Student: The target is a colicin immunity protein from Enterobacterales: MSIYLKDYIDSFIEKKITADEFADSYMSKWKCERDGNLLEKDEDHLSELLSSTFCLADMYNPDDDREEYELNEDQLRDGINKLVLDYLTKK
The starting nanobody is: QVQLVESGGGLVQAGGSLRLSCAASGYTEDIYILGWFRQAPGKEREGVAAMYLKYGNPLYADSVKGRFTISRDKGKNTVYLQMDSLKPEDTATYYCAAETSTKIRNFDFHWGQGTQVTVSS

Folding the sequences together gives this model.
């Protein structure tokens, strides 16, 4: 049973999954859809949300060795919240 | 079909408060997110606050954090925007909007007519 990328984002915002689970699952699914050319089928604003979310997930690091550009859980959640609000605004 | 009706706009002095209401009707079981958006003359529309209705998780724009609070009535598809410490730059037409989820990769948006908020200095 497949969960779409948007559903992963919504589940993370609703705190149904952890940041570790979200980042791993989201990036894996995103790469699978990219390689299958499925990302190109999304409406432009949704596509921007999904791609920008991948960039944030890629910068997520749960550990103490985090670089300045990397994100902890709170920063990841805040960044994704802003992306979702921007996406809703542009619809 | 979802219908959204905003109310509660008006004229208020800087530092004052207003409470906006958005009542949703129609096929409301599919409403996933309800939110507030605003547009001032000559500016692009911006998101203000939104709420995931199932668990009540709020989202806020940085410009309104700490001053505005989104809330809802339990068991009803009505959301409120409590606007405190209002500033002249908050002057705008405020719109309620809803995202409904039907199928994978299919999201519909529904917009209200808007309510005017004017903050005088």
């Amino acid at each position: 049973m497949s969960i779409y990328l948007k559903d992963y984002i919504d589940s993370f915002i609703e705190k149904k999954i952890t940041a570790d689970e979200f980042a791993d699952s989201y990036m894996s699914k995103w790469k699978c859809e990219r390689d299958g050319n499925l990302l190109e089928k999304d409406e432009d604003h949704l596509s921007e949300l999904l791609s920008s979310t991948f960039c944030l997930a890629d910068m997520y690091n749960p550990d103490d060795d985090r670089e300045e550009y990397e994100l902890n859980e709170d920063q990841l959640r805040d960044g994704i919240n802003k992306l979702v609000l921007d996406y809703l605004t542009k619809k | 079909q979802v219908q959204l009706v905003e109310s509660g706009g008006g004229l208020v002095q800087a530092g004052g408060s207003l409470r906006l209401s958005c009542a949703a009707s129609g096929y409301t079981e599919d409403i996933y997110i309800l939110g507030w958006f605003r547009q001032a003359p000559g500016k692009e529309r911006e998101g203000v606050a939104a709420m995931y209705l199932k668990y009540g998780n709020p989202l806020y724009a940085d410009s309104v954090k700490g001053r505005f609070t989104i809330s809802r009535d339990k068991g009803k598809n009505t959301v409120y925007l409590q606007m405190d410490s209002l500033k002249p730059e908050d002057t705008a037409t405020y719109y309620c909007a809803a995202e409904t989820s039907t199928k994978i990769r299919n999201f519909d948006f529904h917009w209200g007519q808007g309510t005017q908020v004017t903050v005088s200095s």

Tutor: Every structure and outcome here is a computed prediction, with no experiment to confirm it.

Student: Numbering sequentially along each chain, what if the binder takes Y to T at position 55 and F to Y at position 107?

Tutor: Predicted binding is improved. The start has no reliable placement, but now T55 in CDR2 hydrogen-bonds to target E14, and Y107 in CDR3 rests against target I3 and K6. Either swap could be responsible, and this mutant becomes the parent.

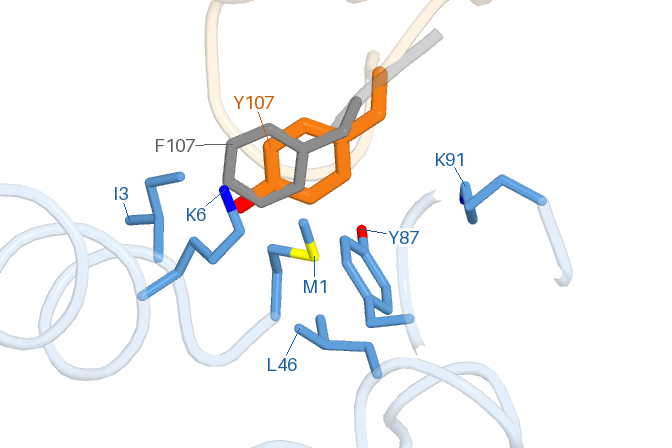
F to Y at position 107 near target I3 and K6, with the old side chain gray, the new one orange and target residues blue. Throughout, dashed lines are the polar contacts of just the one model drawn; the text goes by what most predictions agree on, which may be fewer bonds.

Student: What about N to F at position 57, L to D at 59 and R to D at 105?

Tutor: Predicted binding is sharply reduced, and the complex becomes uncertain. In the parent, N57 hydrogen-bonds to the backbone of target I13, and L59 lies against target N81 and V84. A charge probably suits that partly greasy spot poorly.

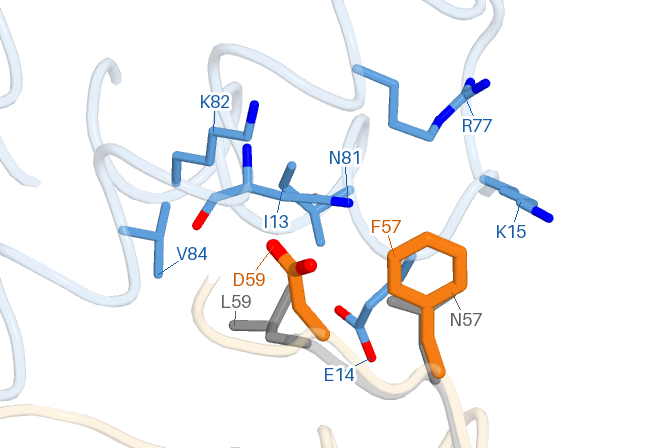
L to D at 59 and N to F at 57, overlaid on the parent's pose, near target I13, E14, N81 and V84.

Student: And Y to I at position 52, I to M at 104 and R to N at 105?

Tutor: Predicted binding is greatly reduced, with no dependable pose. I104 and R105 make few contacts, so the likelier loss is Y52, which covers target D10, I13 and E14 and hydrogen-bonds to D10. Isoleucine cannot form that bond.

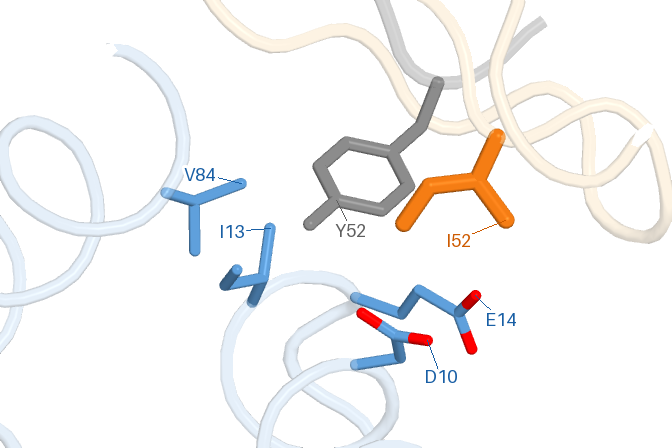
Y to I at 52 near target D10, I13 and E14.

Student: Suppose we make I to D at position 104 and Y to W at 107?

Tutor: Predicted binding is essentially unchanged, so the parent stays. D104 lets go of target I3, while W107 keeps the contacts with target I3 and K6 and adds a backbone hydrogen bond to K91. Both swaps may be tolerated, or they may cancel.

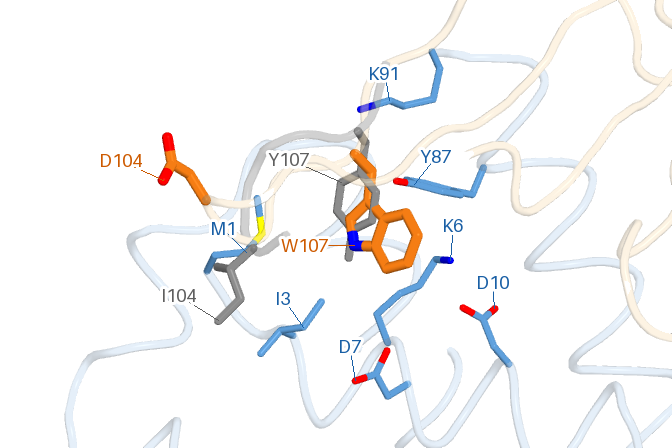
Y to W at 107 and I to D at 104 near target I3, K6 and K91.

Student: How do N to K at position 57 and L to Y at 59 fare?

Tutor: Predicted binding is heavily reduced, and no trustworthy pose remains. Larger side chains may fit badly where N57 meets target I13 and E14 and L59 meets target N81 and V84.

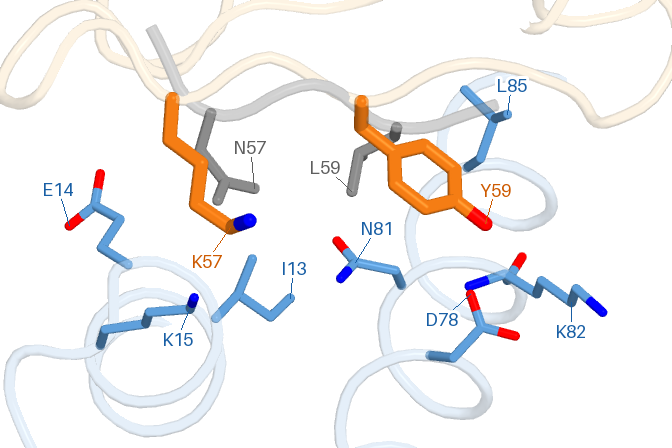
L to Y at 59 and N to K at 57 near target I13, E14 and N81.

Student: What of E to R at position 99 and N to T at 106?

Tutor: Predicted binding is improved, making this the parent. E99 pairs with target K6 and touches L88, whereas R99 reaches the backbone of target Y87 and K90. Binder R105 also gains salt bridges to target E33 and D42. Position 106 makes no lasting contact either way, though an indirect effect is possible.

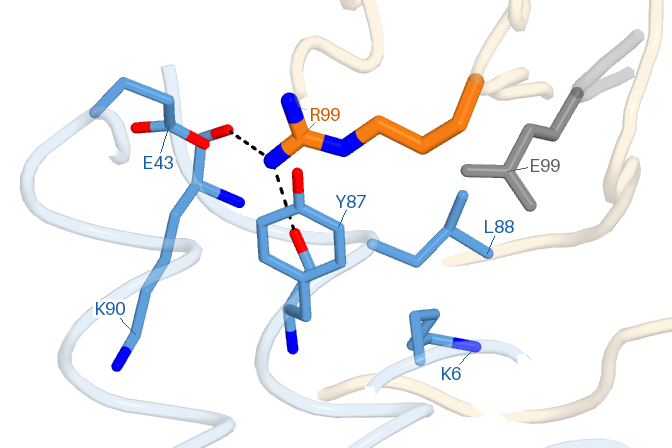
E to R at 99 near target K6, Y87, L88 and K90.

Student: Take Y to W at position 32, Y to Q at 52 and R to Y at 105.

Tutor: Predicted binding is much reduced, and the placement turns unreliable. Both replaced tyrosines hydrogen-bond to target D10 in the parent, and a neutral ring cannot reproduce the salt bridges of R105. Any of these losses could matter.

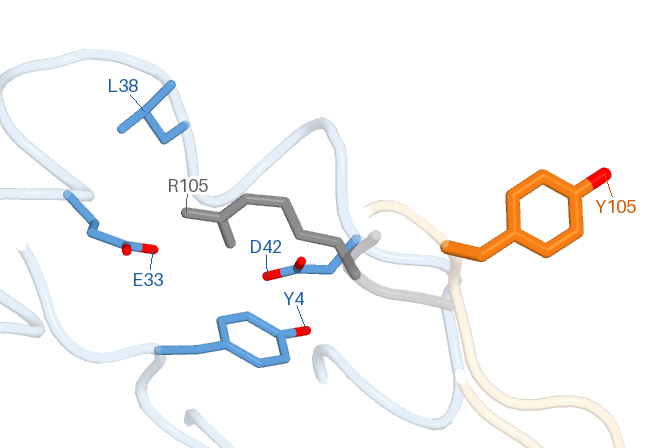
R to Y at 105, overlaid on the parent's pose, near target Y4, E33 and D42.

Student: What follows from Y to S at position 32 and R to D at 99?

Tutor: Predicted binding is strongly reduced. In CDR1, S32 seems too short to keep the tyrosine's bonds to target K6 and D10. D99 touches target L88 but loses arginine's backbone bonds, and the binder shifts.

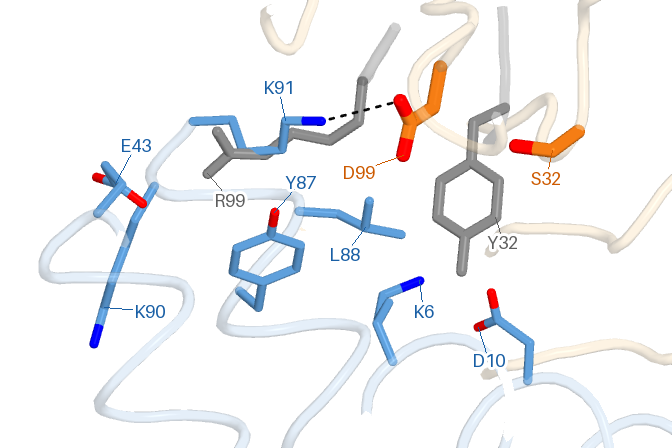
R to D at 99 and Y to S at 32 near target K6, D10 and L88.

Student: And N to V at position 57, R to E at 99 and S to R at 101?

Tutor: This mutant has improved predicted binding and becomes the parent. In a shifted pose, V57 touches target I13 as well as E14, and E99 regains its salt bridge to target K6. R101 pairs with target D7 and D10, where serine had no stable contact. These gains apparently outweigh the like charges: E99 near target D10, and R101 near target K6.

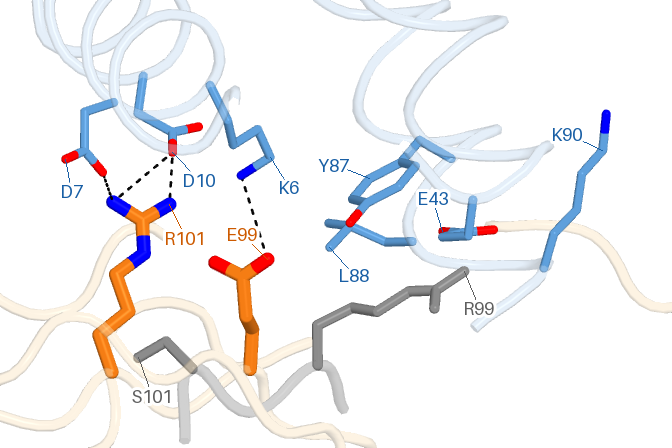
R to E at 99 and S to R at 101 near target K6, D7 and D10.

Student: What about Y to K at position 32, D to E at 108 and F to M at 109?

Tutor: Predicted binding is improved, and all three swaps carry forward. K32 forms a salt bridge with target D10, replacing tyrosine's packing there and its bond to E14. Binder R101 gives up D10 but also escapes target K6. M109 keeps phenylalanine's contacts with target L88 and K91, and E108 only grazes K91. Better charge pairing is a plausible cause.

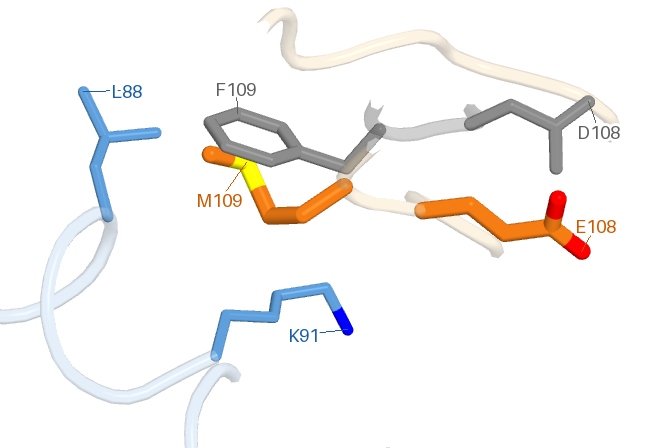
F to M at 109 and D to E at 108 near target L88 and K91.

Student: How about Y to D at position 52, V to Y at 57 and Y to D at 107?

Tutor: Predicted binding is greatly reduced. D52 loses target D10 and I13 and puts a negative charge beside E14. D107 trades packing on target Y4, K6 and L46 for a salt bridge to K91. Y57 adds a bond to the backbone of target I13, evidently too little to compensate.

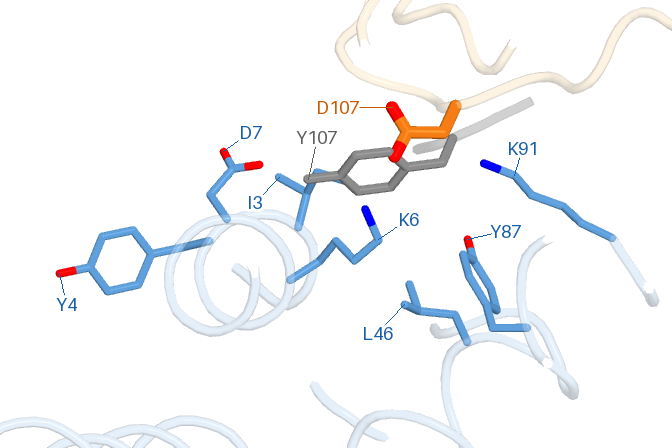
Y to D at 107 near target Y4, K6, L46 and K91.

Student: And T to V at position 55 with L to Y at 59?

Tutor: The pair leaves predicted binding far reduced. Valine has threonine's shape but no hydroxyl, so the hydrogen bond to target E14 goes. Y59 moves off target V84 toward K82 and L85, and binder K32 and V57 lose contacts too, suggesting a wider disturbance.

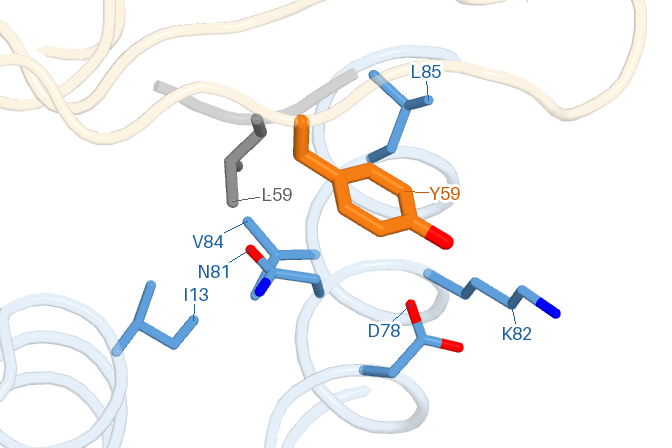
L to Y at 59 near target N81, K82, V84 and L85.

Student: What happens with I to T at position 33 and Y to L at 52?

Tutor: Predicted binding is reduced. The smaller, more polar T33 hardly reaches target L88. L52 preserves the packing on target D10, I13 and E14 but lacks the hydrogen bond to D10, so shape alone may not suffice.

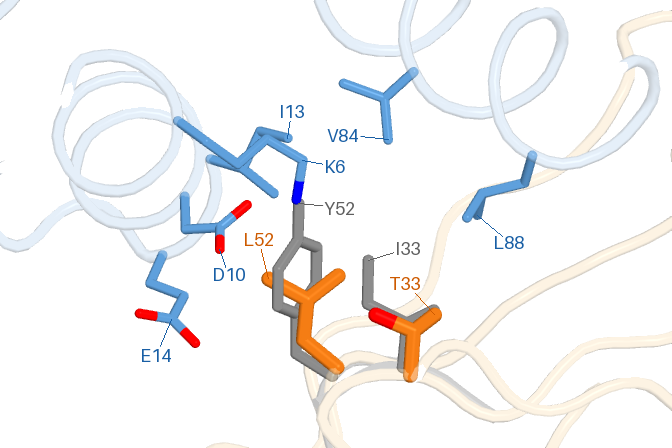
Y to L at 52 and I to T at 33 near target D10, I13, E14 and L88.

Student: Consider L to P at position 59, E to L at 99 and I to M at 104.

Tutor: Predicted binding is steeply reduced. L99 still touches target L88 but cannot bond to K6 or Y87. P59 loses target V84 and may strain the binder's backbone. Position 104 has little contact to lose.

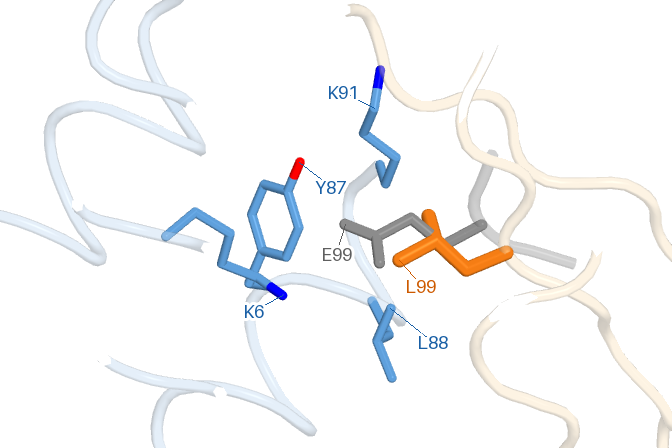
E to L at 99 near target K6, Y87 and L88.

Student: What of L to Y at position 59, R to Q at 105 and Y to D at 107?

Tutor: Here predicted binding is reduced. Neutral Q105 forfeits the salt bridges to target E33 and D42 and the bond to the backbone of L38. D107 loses the ring's packing, keeping only a backbone bond to target K91, and Y59 again trades target V84 for L85.

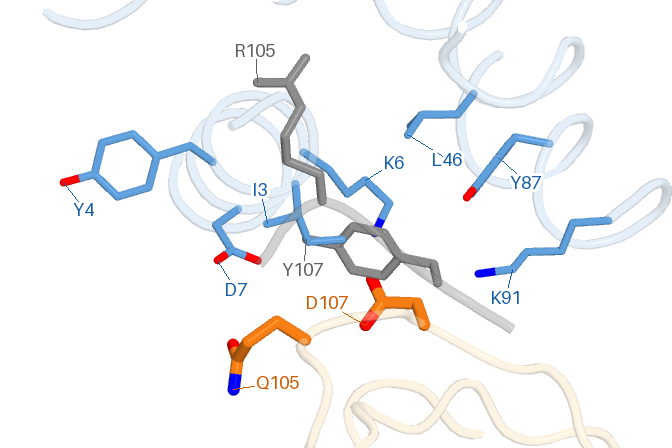
Y to D at 107 and R to Q at 105 near target I3, Y4, K6 and K91.

Student: And K to T at position 32 with Y to N at 52?

Tutor: Predicted binding is severely reduced, probably because both shorter side chains let go of target D10. N52 bonds to target E14 instead, while binder T55 loses its own bond there.

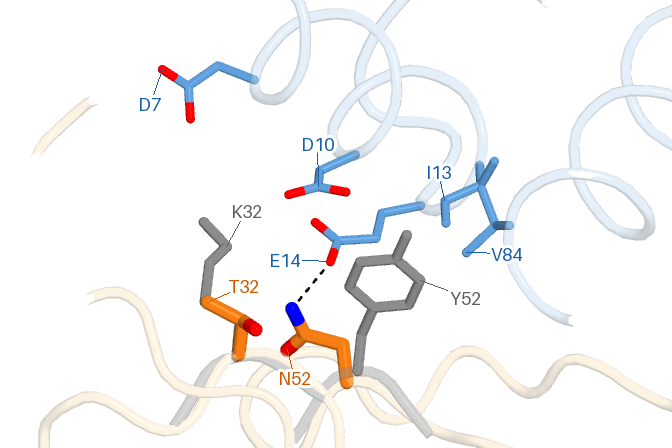
Y to N at 52 and K to T at 32 near target D10, I13 and E14.

Student: What about V to T at position 57, L to I at 59 and R to S at 101?

Tutor: Predicted binding is about level, and the parent is kept. T57 matches valine's contacts, and I59 exchanges target V84 for L85, so losing V84 need not be costly. S101 drops the salt bridge to target D7, but binder Y107 gains a hydrogen bond there, perhaps compensating.

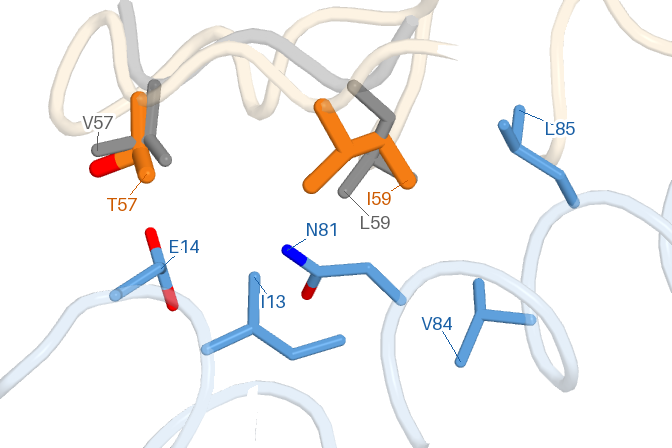
L to I at 59 and V to T at 57 near target I13, E14, N81 and L85.

Student: And V to L at position 57, L to D at 59 and Y to K at 107?

Tutor: Predicted binding is drastically reduced, with no credible pose. Charged residues replace the leucine against target V84 and the ring against target Y4, K6 and L46, where K107 might also be repelled by K6. The part L57 plays is unclear.

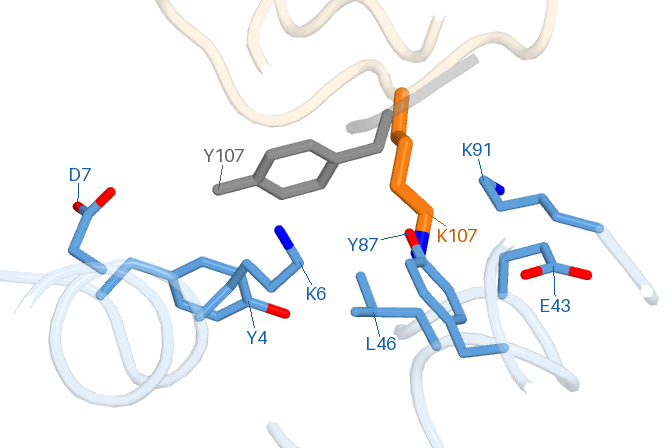
Y to K at 107, overlaid on the parent's pose, near target Y4, K6 and L46.

Student: Which design comes out best?

Tutor: The current parent, with a confidently modelled interface and predicted binding far improved over the start. It carries K32, T55, V57, R101, T106, Y107, E108 and M109: QVQLVESGGGLVQAGGSLRLSCAASGYTEDIKILGWFRQAPGKEREGVAAMYLKTGVPLYADSVKGRFTISRDKGKNTVYLQMDSLKPEDTATYYCAAETRTKIRTYEMHWGQGTQVTVSS

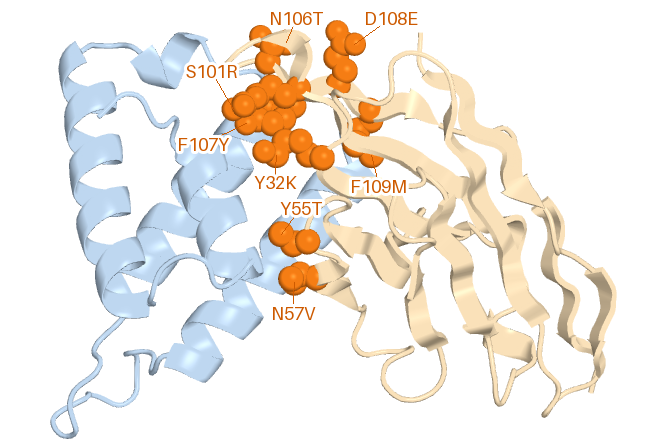
The whole final complex, target pale blue and binder pale orange, with side chains that differ from the start as orange spheres.

Student: So what does this target want from a binder?

Tutor: Swaps always come in groups, so single-position lessons are inferences. The predictions favor charged and hydrogen-bonding partners for the target's acidic helix: binder K32 and Y52 at D10, T55 at E14 and, less critically, R101 at D7. They also favor binder R105 between target E33 and D42, and E99 beside target K6, though arginine works at 99 in another pose.

For packing, they favor an aromatic ring at binder position 107, compact valine or threonine at 57, and leucine or isoleucine at 59. Binder I33, F37 and M109 surround target L88, while framework R45 and G47 bond to target T89 and D62 pairs with target K82. They argue against replacing binder Y52 or R105, short side chains at 32, losing the hydroxyl at 55, aspartate, tyrosine or proline at 59, and a charge at 107.